# Minibinder variants against archaeal SRP19

The target was the archaeal signal recognition particle 19 kDa protein (SRP19).

Target sequence: MGDLRPLVIYPEYFDSRLARSAGRRLPVAECVKSPTTEELVALAKGMGLAPKAEEASHPGHWASGGGRLRLAYGGAKAELLHQLGAKLKAARRTD

Starting binder sequence: MSIKKRMKKIIYNILDILDDMQEILDELLAKGSKYKKRIRRLKKIVNKMYDIAEAILAKVDKL

The predicted pose of the binder on its target:
Amino acid sequence: MGDLRPLVIYPEYFDSRLARSAGRRLPVAECVKSPTTEELVALAKGMGLAPKAEEASHPGHWASGGGRLRLAYGGAKAELLHQLGAKLKAARRTD
Amino acid sequence: MSIKKRMKKIIYNILDILDDMQEILDELLAKGSKYKKRIRRLKKIVNKMYDIAEAILAKVDKL
């Protein structure tokens, strides 16, 4: 029984056009162009998570203007990011 | 839990630790450290460690 922890997830984490220094967290091959917070909210909801979209409001952070996602999660953040990235890529393919 | 899942869990934790290191280095830059060039070099090294950990994760996922 693991405790849920608050996580903040930025769309920049999944953006194939950004360098890691500009916010990307996943390998380029696992990213998409110009991901949106709205896409991430829909995917997180589909995973049974309770996401909440927020403004990006941290001066001095590389994140700007694209919003962010807040949710509680009981595992490693990197694990969730990889799961979201895979779902985002699958959703962007026109299946 | 399978050996594959155990290894992936460890690698995910390593990735989180490396990201924590980047946050600390960013805080030092934001506070105006006199060692800015050294800190930026460290950030590049940490990013290389991240790429290696991701490569290991990809290989473990194929087991």

Every statement about binding here traces back to a prediction, with structures and outcomes alike computed rather than measured.

## The second helix, facing the target's Arg20, Pro27 and His82

The first variant carried E54D, and predicted binding was much weaker. In the parent, meaning the best design so far, the binder's Glu54 lay against the target's Pro27 and hydrogen-bonded to its His82, despite sitting near the like charge of target Glu30. The variant could not be placed reliably on the target. Aspartate keeps the charge but is one carbon shorter, so it may have lacked the reach for those contacts.

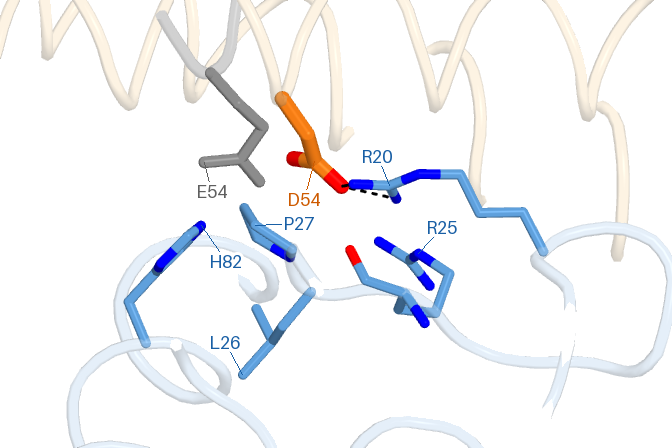
E54D, with the old side chain in gray, the new one in orange, and the target's Arg20, Arg25, Leu26, Pro27 and His82 in blue. Each close-up shows one of several predicted models, with close polar atoms joined by dashes; the text follows the consensus of the predictions, so the two can differ.

D51L was computed to be strongly unfavorable. The binder's Asp51 had formed a salt bridge with the target's Arg20, and with leucine there, no dependable binding arrangement emerged. Leucine is similarly branched but uncharged, which suggests that the charge mattered.

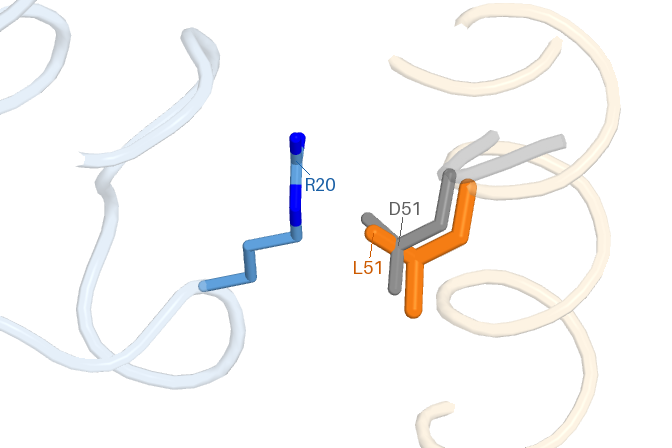
D51L beside the target's Arg20.

With E54R, the modelled interface deteriorated sharply. A positive charge might have been expected to suit the target's nearby Glu30, but the binder's placement became uncertain. Arginine probably could not reproduce glutamate's fit against the target's Pro27 and His82, and it brought positive charge toward a surface already bearing arginines.

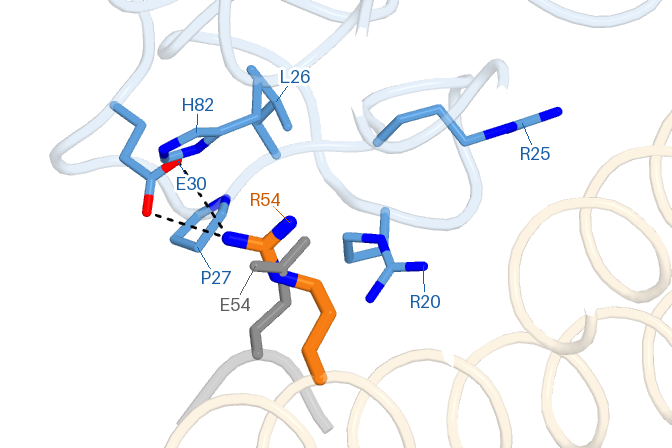
E54R among the target's Arg20, Arg25, Pro27, Glu30 and His82.

L57T made predicted binding much weaker. The binder's Leu57 had rested on the target's His82, whereas the variant had no well-defined position. Threonine is shorter, more polar and less suited to a helix, any of which could have contributed.

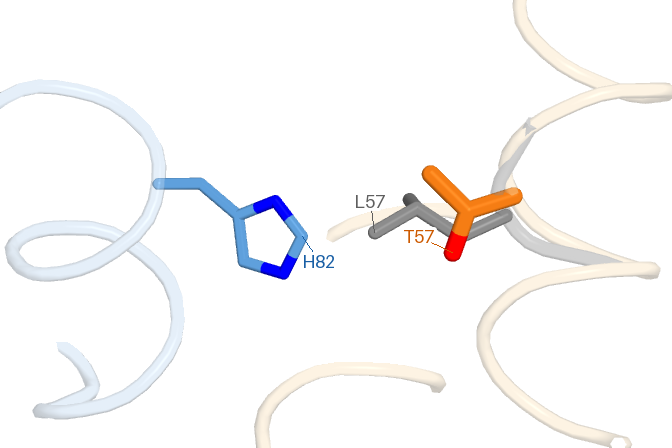
L57T near the target's His82, with the variant laid onto the parent's pose.

## Both helices around the target's His82

Y12K, on the first helix, was computed to be highly unfavorable. The ring of the binder's Tyr12 had covered Ala78, Glu79 and His82 on a target helix. Lysine could in principle pair with that glutamate, but no trustworthy complex resulted, suggesting that a thin, flexible chain was a poor substitute for the broad ring.

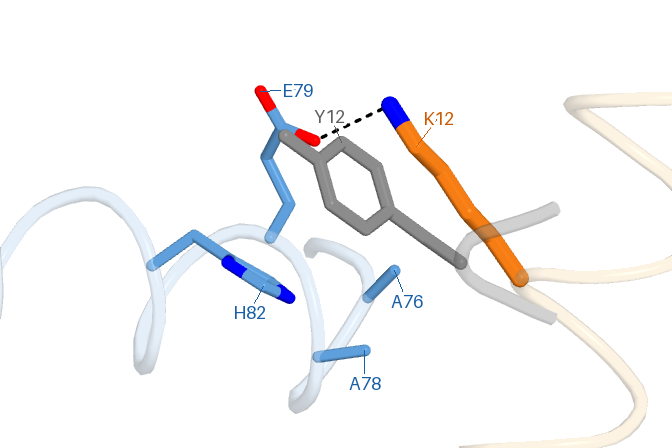
Y12K with the target's Ala76, Ala78, Glu79 and His82.

After L57F, predicted binding fell steeply. Leucine's contact with the target's His82 gave way to an unresolved binding mode. Phenylalanine is also hydrophobic, so this result and the threonine one together hint that the size and shape of leucine mattered in this parent.

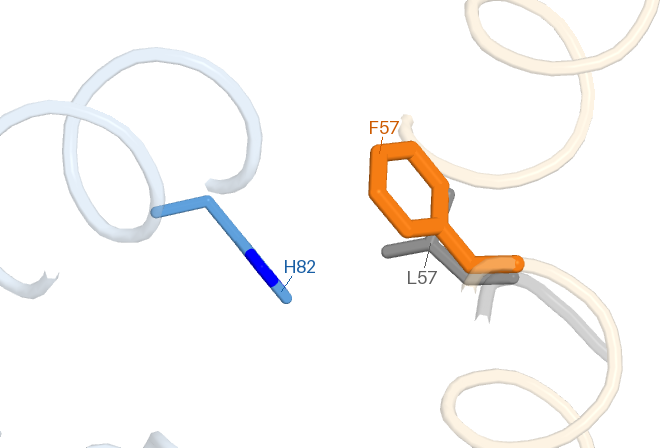
L57F next to the target's His82.

The next change was E54Y, and the modelled interface deteriorated greatly. The binder's Tyr54 did settle against the target's Leu26 and Pro27, but the hydrogen bond that glutamate had made to target His82 was gone. The binder's Leu57 also lost touch with that histidine. The added loop packing apparently did not compensate for the looser hold on it.

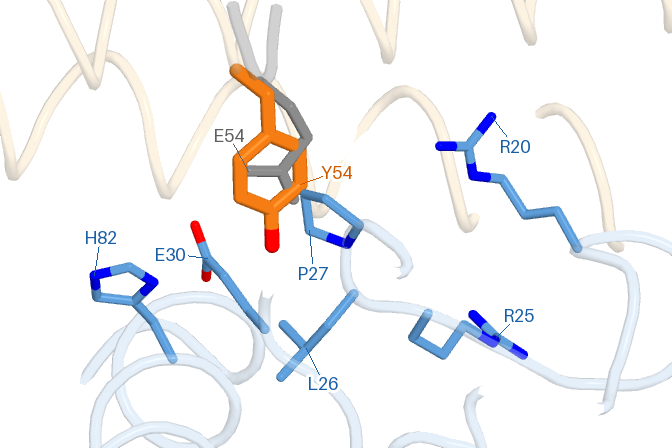
E54Y with the target's Arg20, Arg25, Leu26, Pro27, Glu30 and His82.

Y12F, D16W and D51Q together were computed to be very unfavorable, leaving no credible bound structure. In the parent, the binder's Asp16 touched the target's Ala76 and Lys77 and hydrogen-bonded to the backbone of its Lys77 and Ala78. Those two residues begin a helix, where exposed backbone NH groups suit a carboxylate, and tryptophan cannot accept such bonds. The variant also removed the binder's Tyr12 hydroxyl and the charge facing target Arg20, so no single change could be blamed.

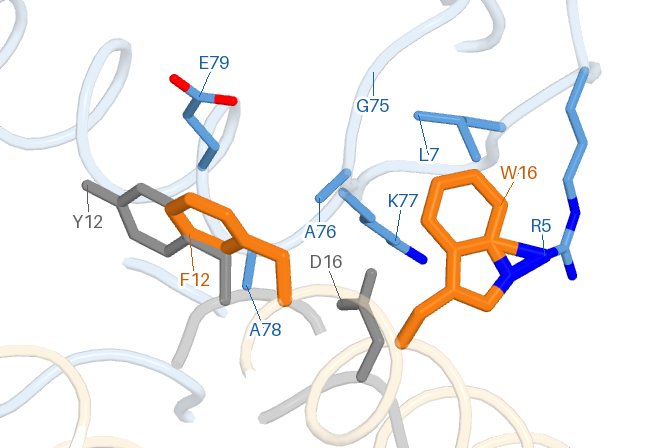
D16W and Y12F near the target's Arg5, Leu7 and Gly75 through Glu79.

## Contacts with the target's Arg20, Ser21 and Arg25

N47Y gave stronger predicted binding, and this variant became the parent. The binder's Asn47 had touched only the target's Arg20, while tyrosine lay against both that arginine and target Ser21. An aromatic ring offers a broad face to an arginine side chain, and the wider coverage plausibly explains the gain.

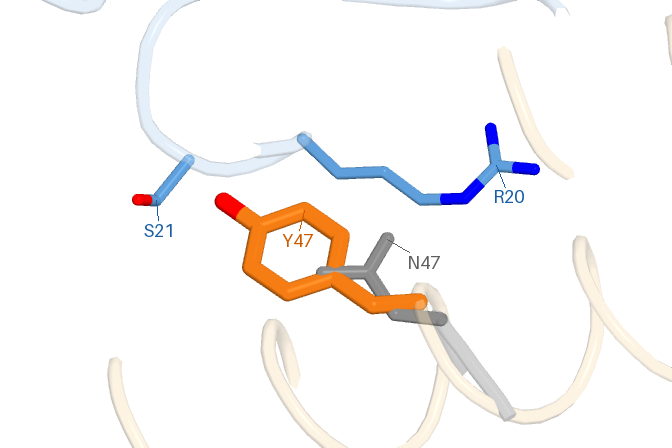
N47Y alongside the target's Arg20 and Ser21.

When D16Y, D19Q and A30I were made in the new parent, the modelled interface deteriorated severely. The binder's Asp16 had bonded to the target backbone, its Asp19 had made a salt bridge with target Arg25, and its Ala30 had only grazed target Pro59. The variant's contacts could not be assigned with confidence. Losing the two carboxylates is a likely cause, although the changes were not separated.

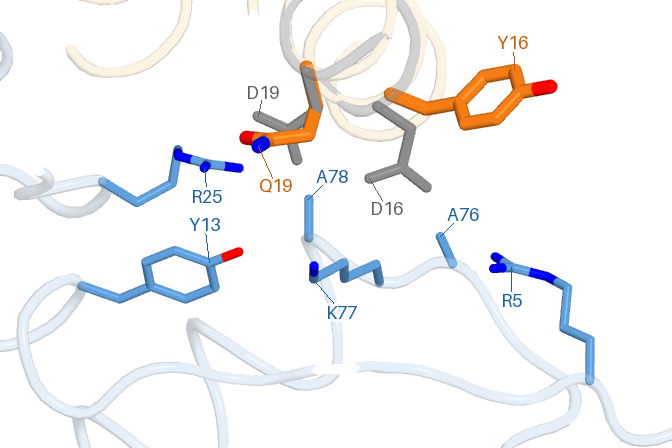
D16Y and D19Q, overlaid on the parent's pose, near the target's Arg25, Ala76, Lys77 and Ala78.

The combination of A30S, Y47R and L57V left predicted binding far weaker and the docking uncertain. It replaced the ring lying on the target's Arg20 and Ser21 with a positive side chain that the arginine could repel. It also shortened the residue facing target His82 and altered the marginal contact with target Pro59, so the cost may have been shared.

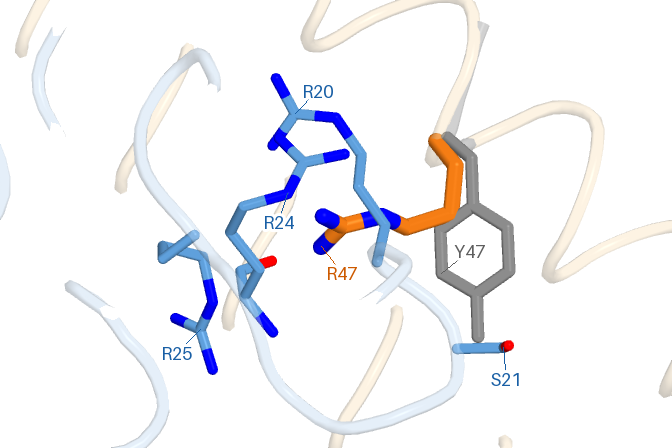
Y47R, placed on the parent's pose, with the target's Arg20, Ser21, Arg24 and Arg25.

## The first helix against the target's Ala78

L15F was computed to be markedly unfavorable. The binder's Leu15 had sat against the target's Ala78, and the phenylalanine variant found no convincing fit. A small alanine lets a partner helix approach closely, so there may have been too little room for a rigid ring.

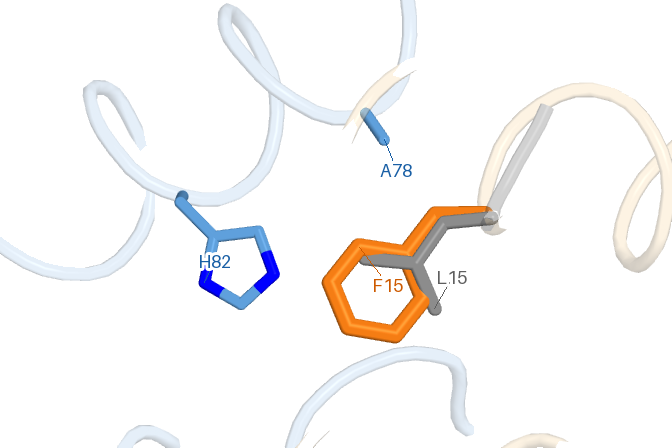
L15F with the target's Ala78 and His82.

For Y12I, predicted binding was much weaker. Tyrosine's packing across the target's Ala78, Glu79 and His82 had no reliable counterpart in the variant. Since neither lysine nor hydrophobic isoleucine could stand in, the position seems to need something particular to tyrosine, perhaps its flat ring or its hydroxyl.

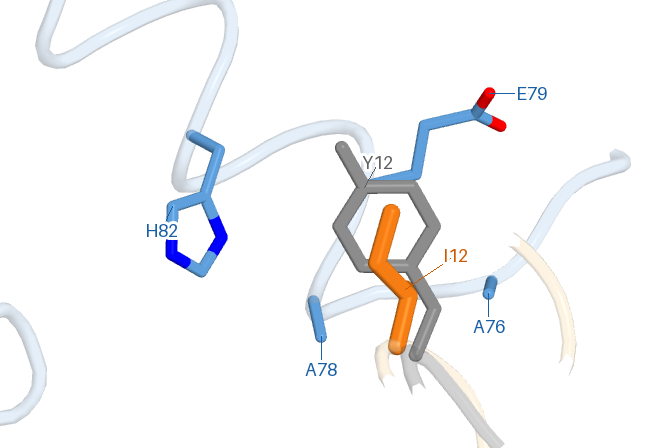
Y12I, superposed on the parent's pose, with the target's Ala76, Ala78, Glu79 and His82.

## Acidic binder residues near the target's Pro59 and Pro27

D26F caused a large deterioration in the modelled interface. In this parent, the binder's Asp26 lay against the target's Pro59 and Gly60, but with phenylalanine the complex was poorly defined. Extra bulk or lost charge could be responsible, and the contacts do not settle which.

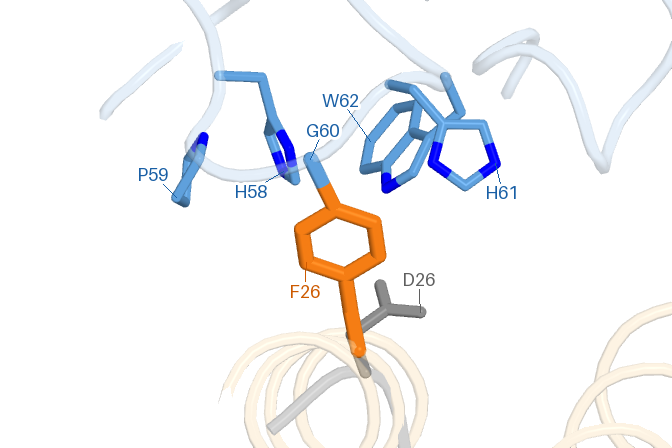
D26F beside the target's His58, Pro59, Gly60, His61 and Trp62.

E54R, now made in the parent carrying Tyr47, was again computed to be strongly unfavorable. As before, glutamate's contacts with the target's Pro27 and His82 gave way to an uncertain placement. The added packing at binder position 47 evidently did not rescue the charge reversal.

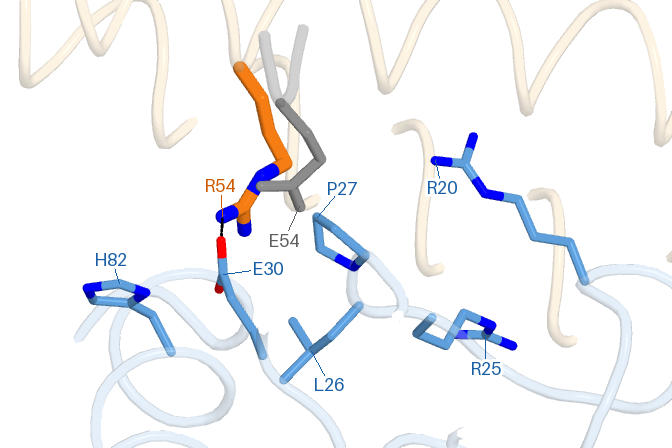
E54R with the target's Arg20, Arg25, Leu26, Pro27, Glu30 and His82.

With E23H, predicted binding was weaker, though the drop was smaller than the preceding ones. Neither glutamate nor histidine at binder position 23 kept a consistent contact with the target. Elsewhere, the binder's Tyr50 gained a hydrogen bond to the target's Arg25, so the contacts do not explain the decline.

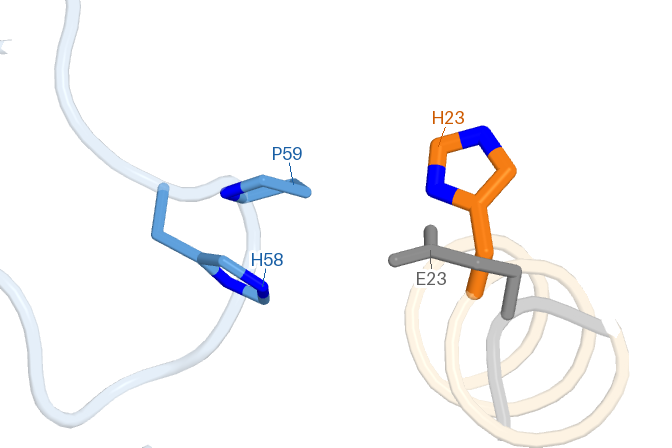
E23H near the target's His58 and Pro59.

## The target's loop from Arg25 to Pro27 and its neighboring helices

Q22D improved the modelled interface and was carried forward along with N47Y. The binder's Gln22 had made no lasting contact, whereas Asp22 formed a salt bridge with the target's Arg25. It sat about one helical turn from the binder's Asp19, which already paired with that arginine. A guanidinium group can engage two carboxylates, which probably accounts for the benefit.

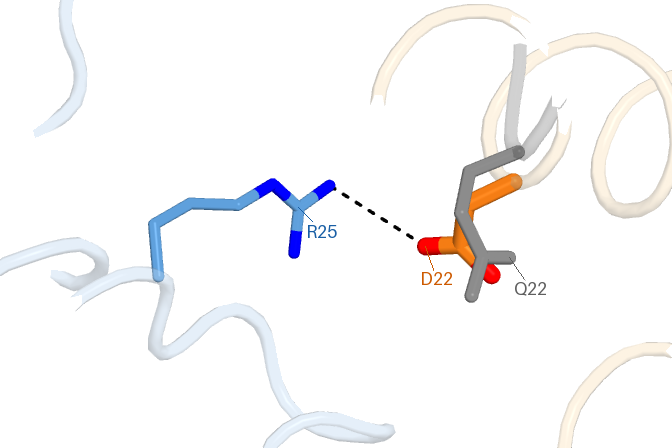
Q22D and the target's Arg25.

A variant combining D16N, D22S and L57D had much weaker predicted binding and no settled orientation. Asparagine at binder position 16 kept roughly the shape of aspartate but removed the charge at the start of the target helix. Serine gave up the new salt bridge to target Arg25, and aspartate replaced the hydrophobic side chain on target His82. Each is a plausible cost, but their shares are unknown.

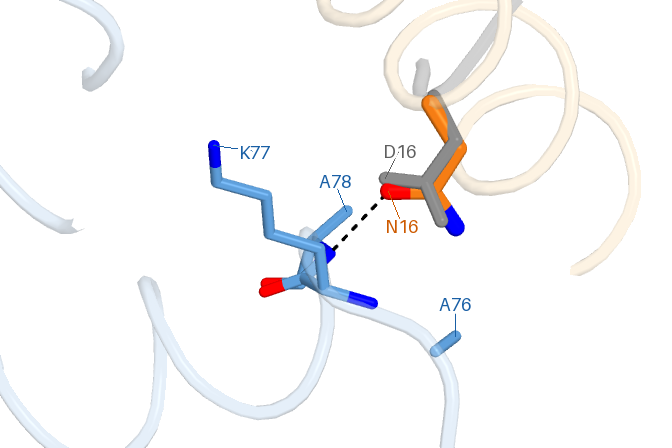
D16N with the target's Ala76, Lys77 and Ala78.

K5E, Y50M and E54W together were computed to be favorable, and all three were kept. Binder position 5 had no persistent target contact before or after. The binder's Tyr50 had lain against the target's Arg20 and Arg25, and Met50 retained only the first of these. Where the binder's Glu54 had touched target Pro27 and bonded to target His82, Trp54 packed against the target's Leu26, Pro27 and His82 and hydrogen-bonded to the backbone of its Arg25. The like-charge pairing with target Glu30 also disappeared.

As with E54Y, the binder's Leu57 lost contact with target His82. This time, however, tryptophan reached the histidine itself, and the binder's Tyr12 gained a hydrogen bond to it. That difference, along with the backbone bond available to an indole NH, could explain the opposite outcomes. E54W was never tried alone, so the gain belongs to the three changes as a set.

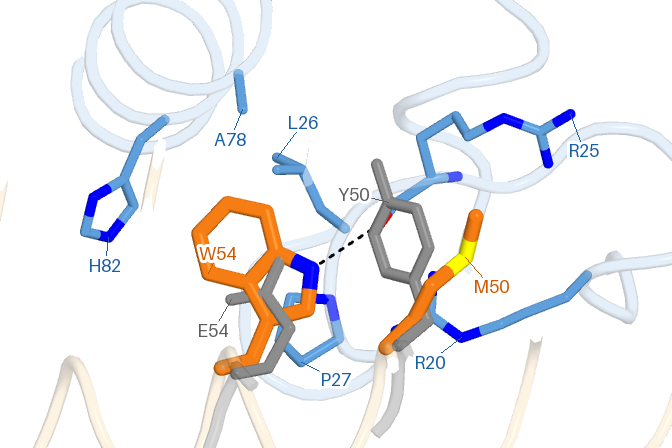
E54W and Y50M with the target's Arg20, Arg25, Leu26, Pro27, Ala78 and His82.

## The interface as a whole

The best design overall carried K5E, Q22D, N47Y, Y50M and E54W. Its complex was modelled with confidence, and its predicted binding was much stronger than that of the starting design.

Final binder sequence: MSIKERMKKIIYNILDILDDMDEILDELLAKGSKYKKRIRRLKKIVYKMMDIAWAILAKVDKL

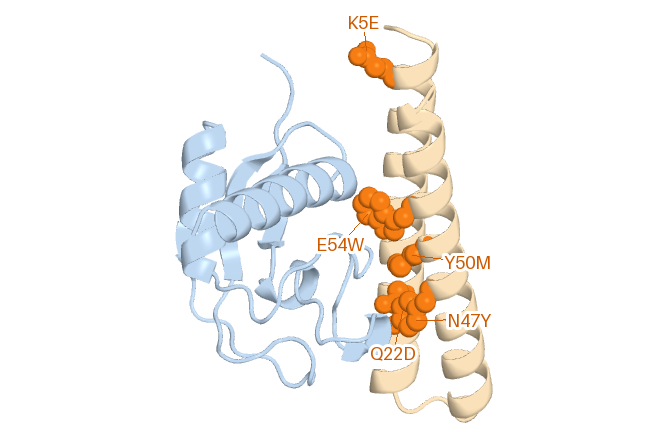
The final complex, with the target in pale blue, the binder in pale orange and the side chains that differ from the start as orange spheres.

The predictions favor a binder that meets this target's arginines with carboxylates: Asp19 and Asp22 for target Arg25, and Asp51 for target Arg20. They also support keeping the binder's Asp16 against the backbone of target Lys77 and Ala78, although it was only replaced alongside other changes. The binder's Lys9 paired with target Glu79 in the final model but was never varied.

For packing, the predictions favor the binder's Tyr12 across target Ala78, Glu79 and His82, its Leu15 on target Ala78, and its Tyr47 over target Arg20 and Ser21. In the company of Glu5 and Met50, they favor a tryptophan at binder position 54 that spans the target's Arg25 to Pro27 loop and His82.

They argue against removing the interface aspartates, including the binder's Asp26, and against histidine at binder position 23. Other binder choices to avoid are lysine or isoleucine at 12, phenylalanine at 15, threonine or phenylalanine at 57, and aspartate, arginine or tyrosine at 54. Around the target's His82, the favored designs kept both close packing and a hydrogen bond.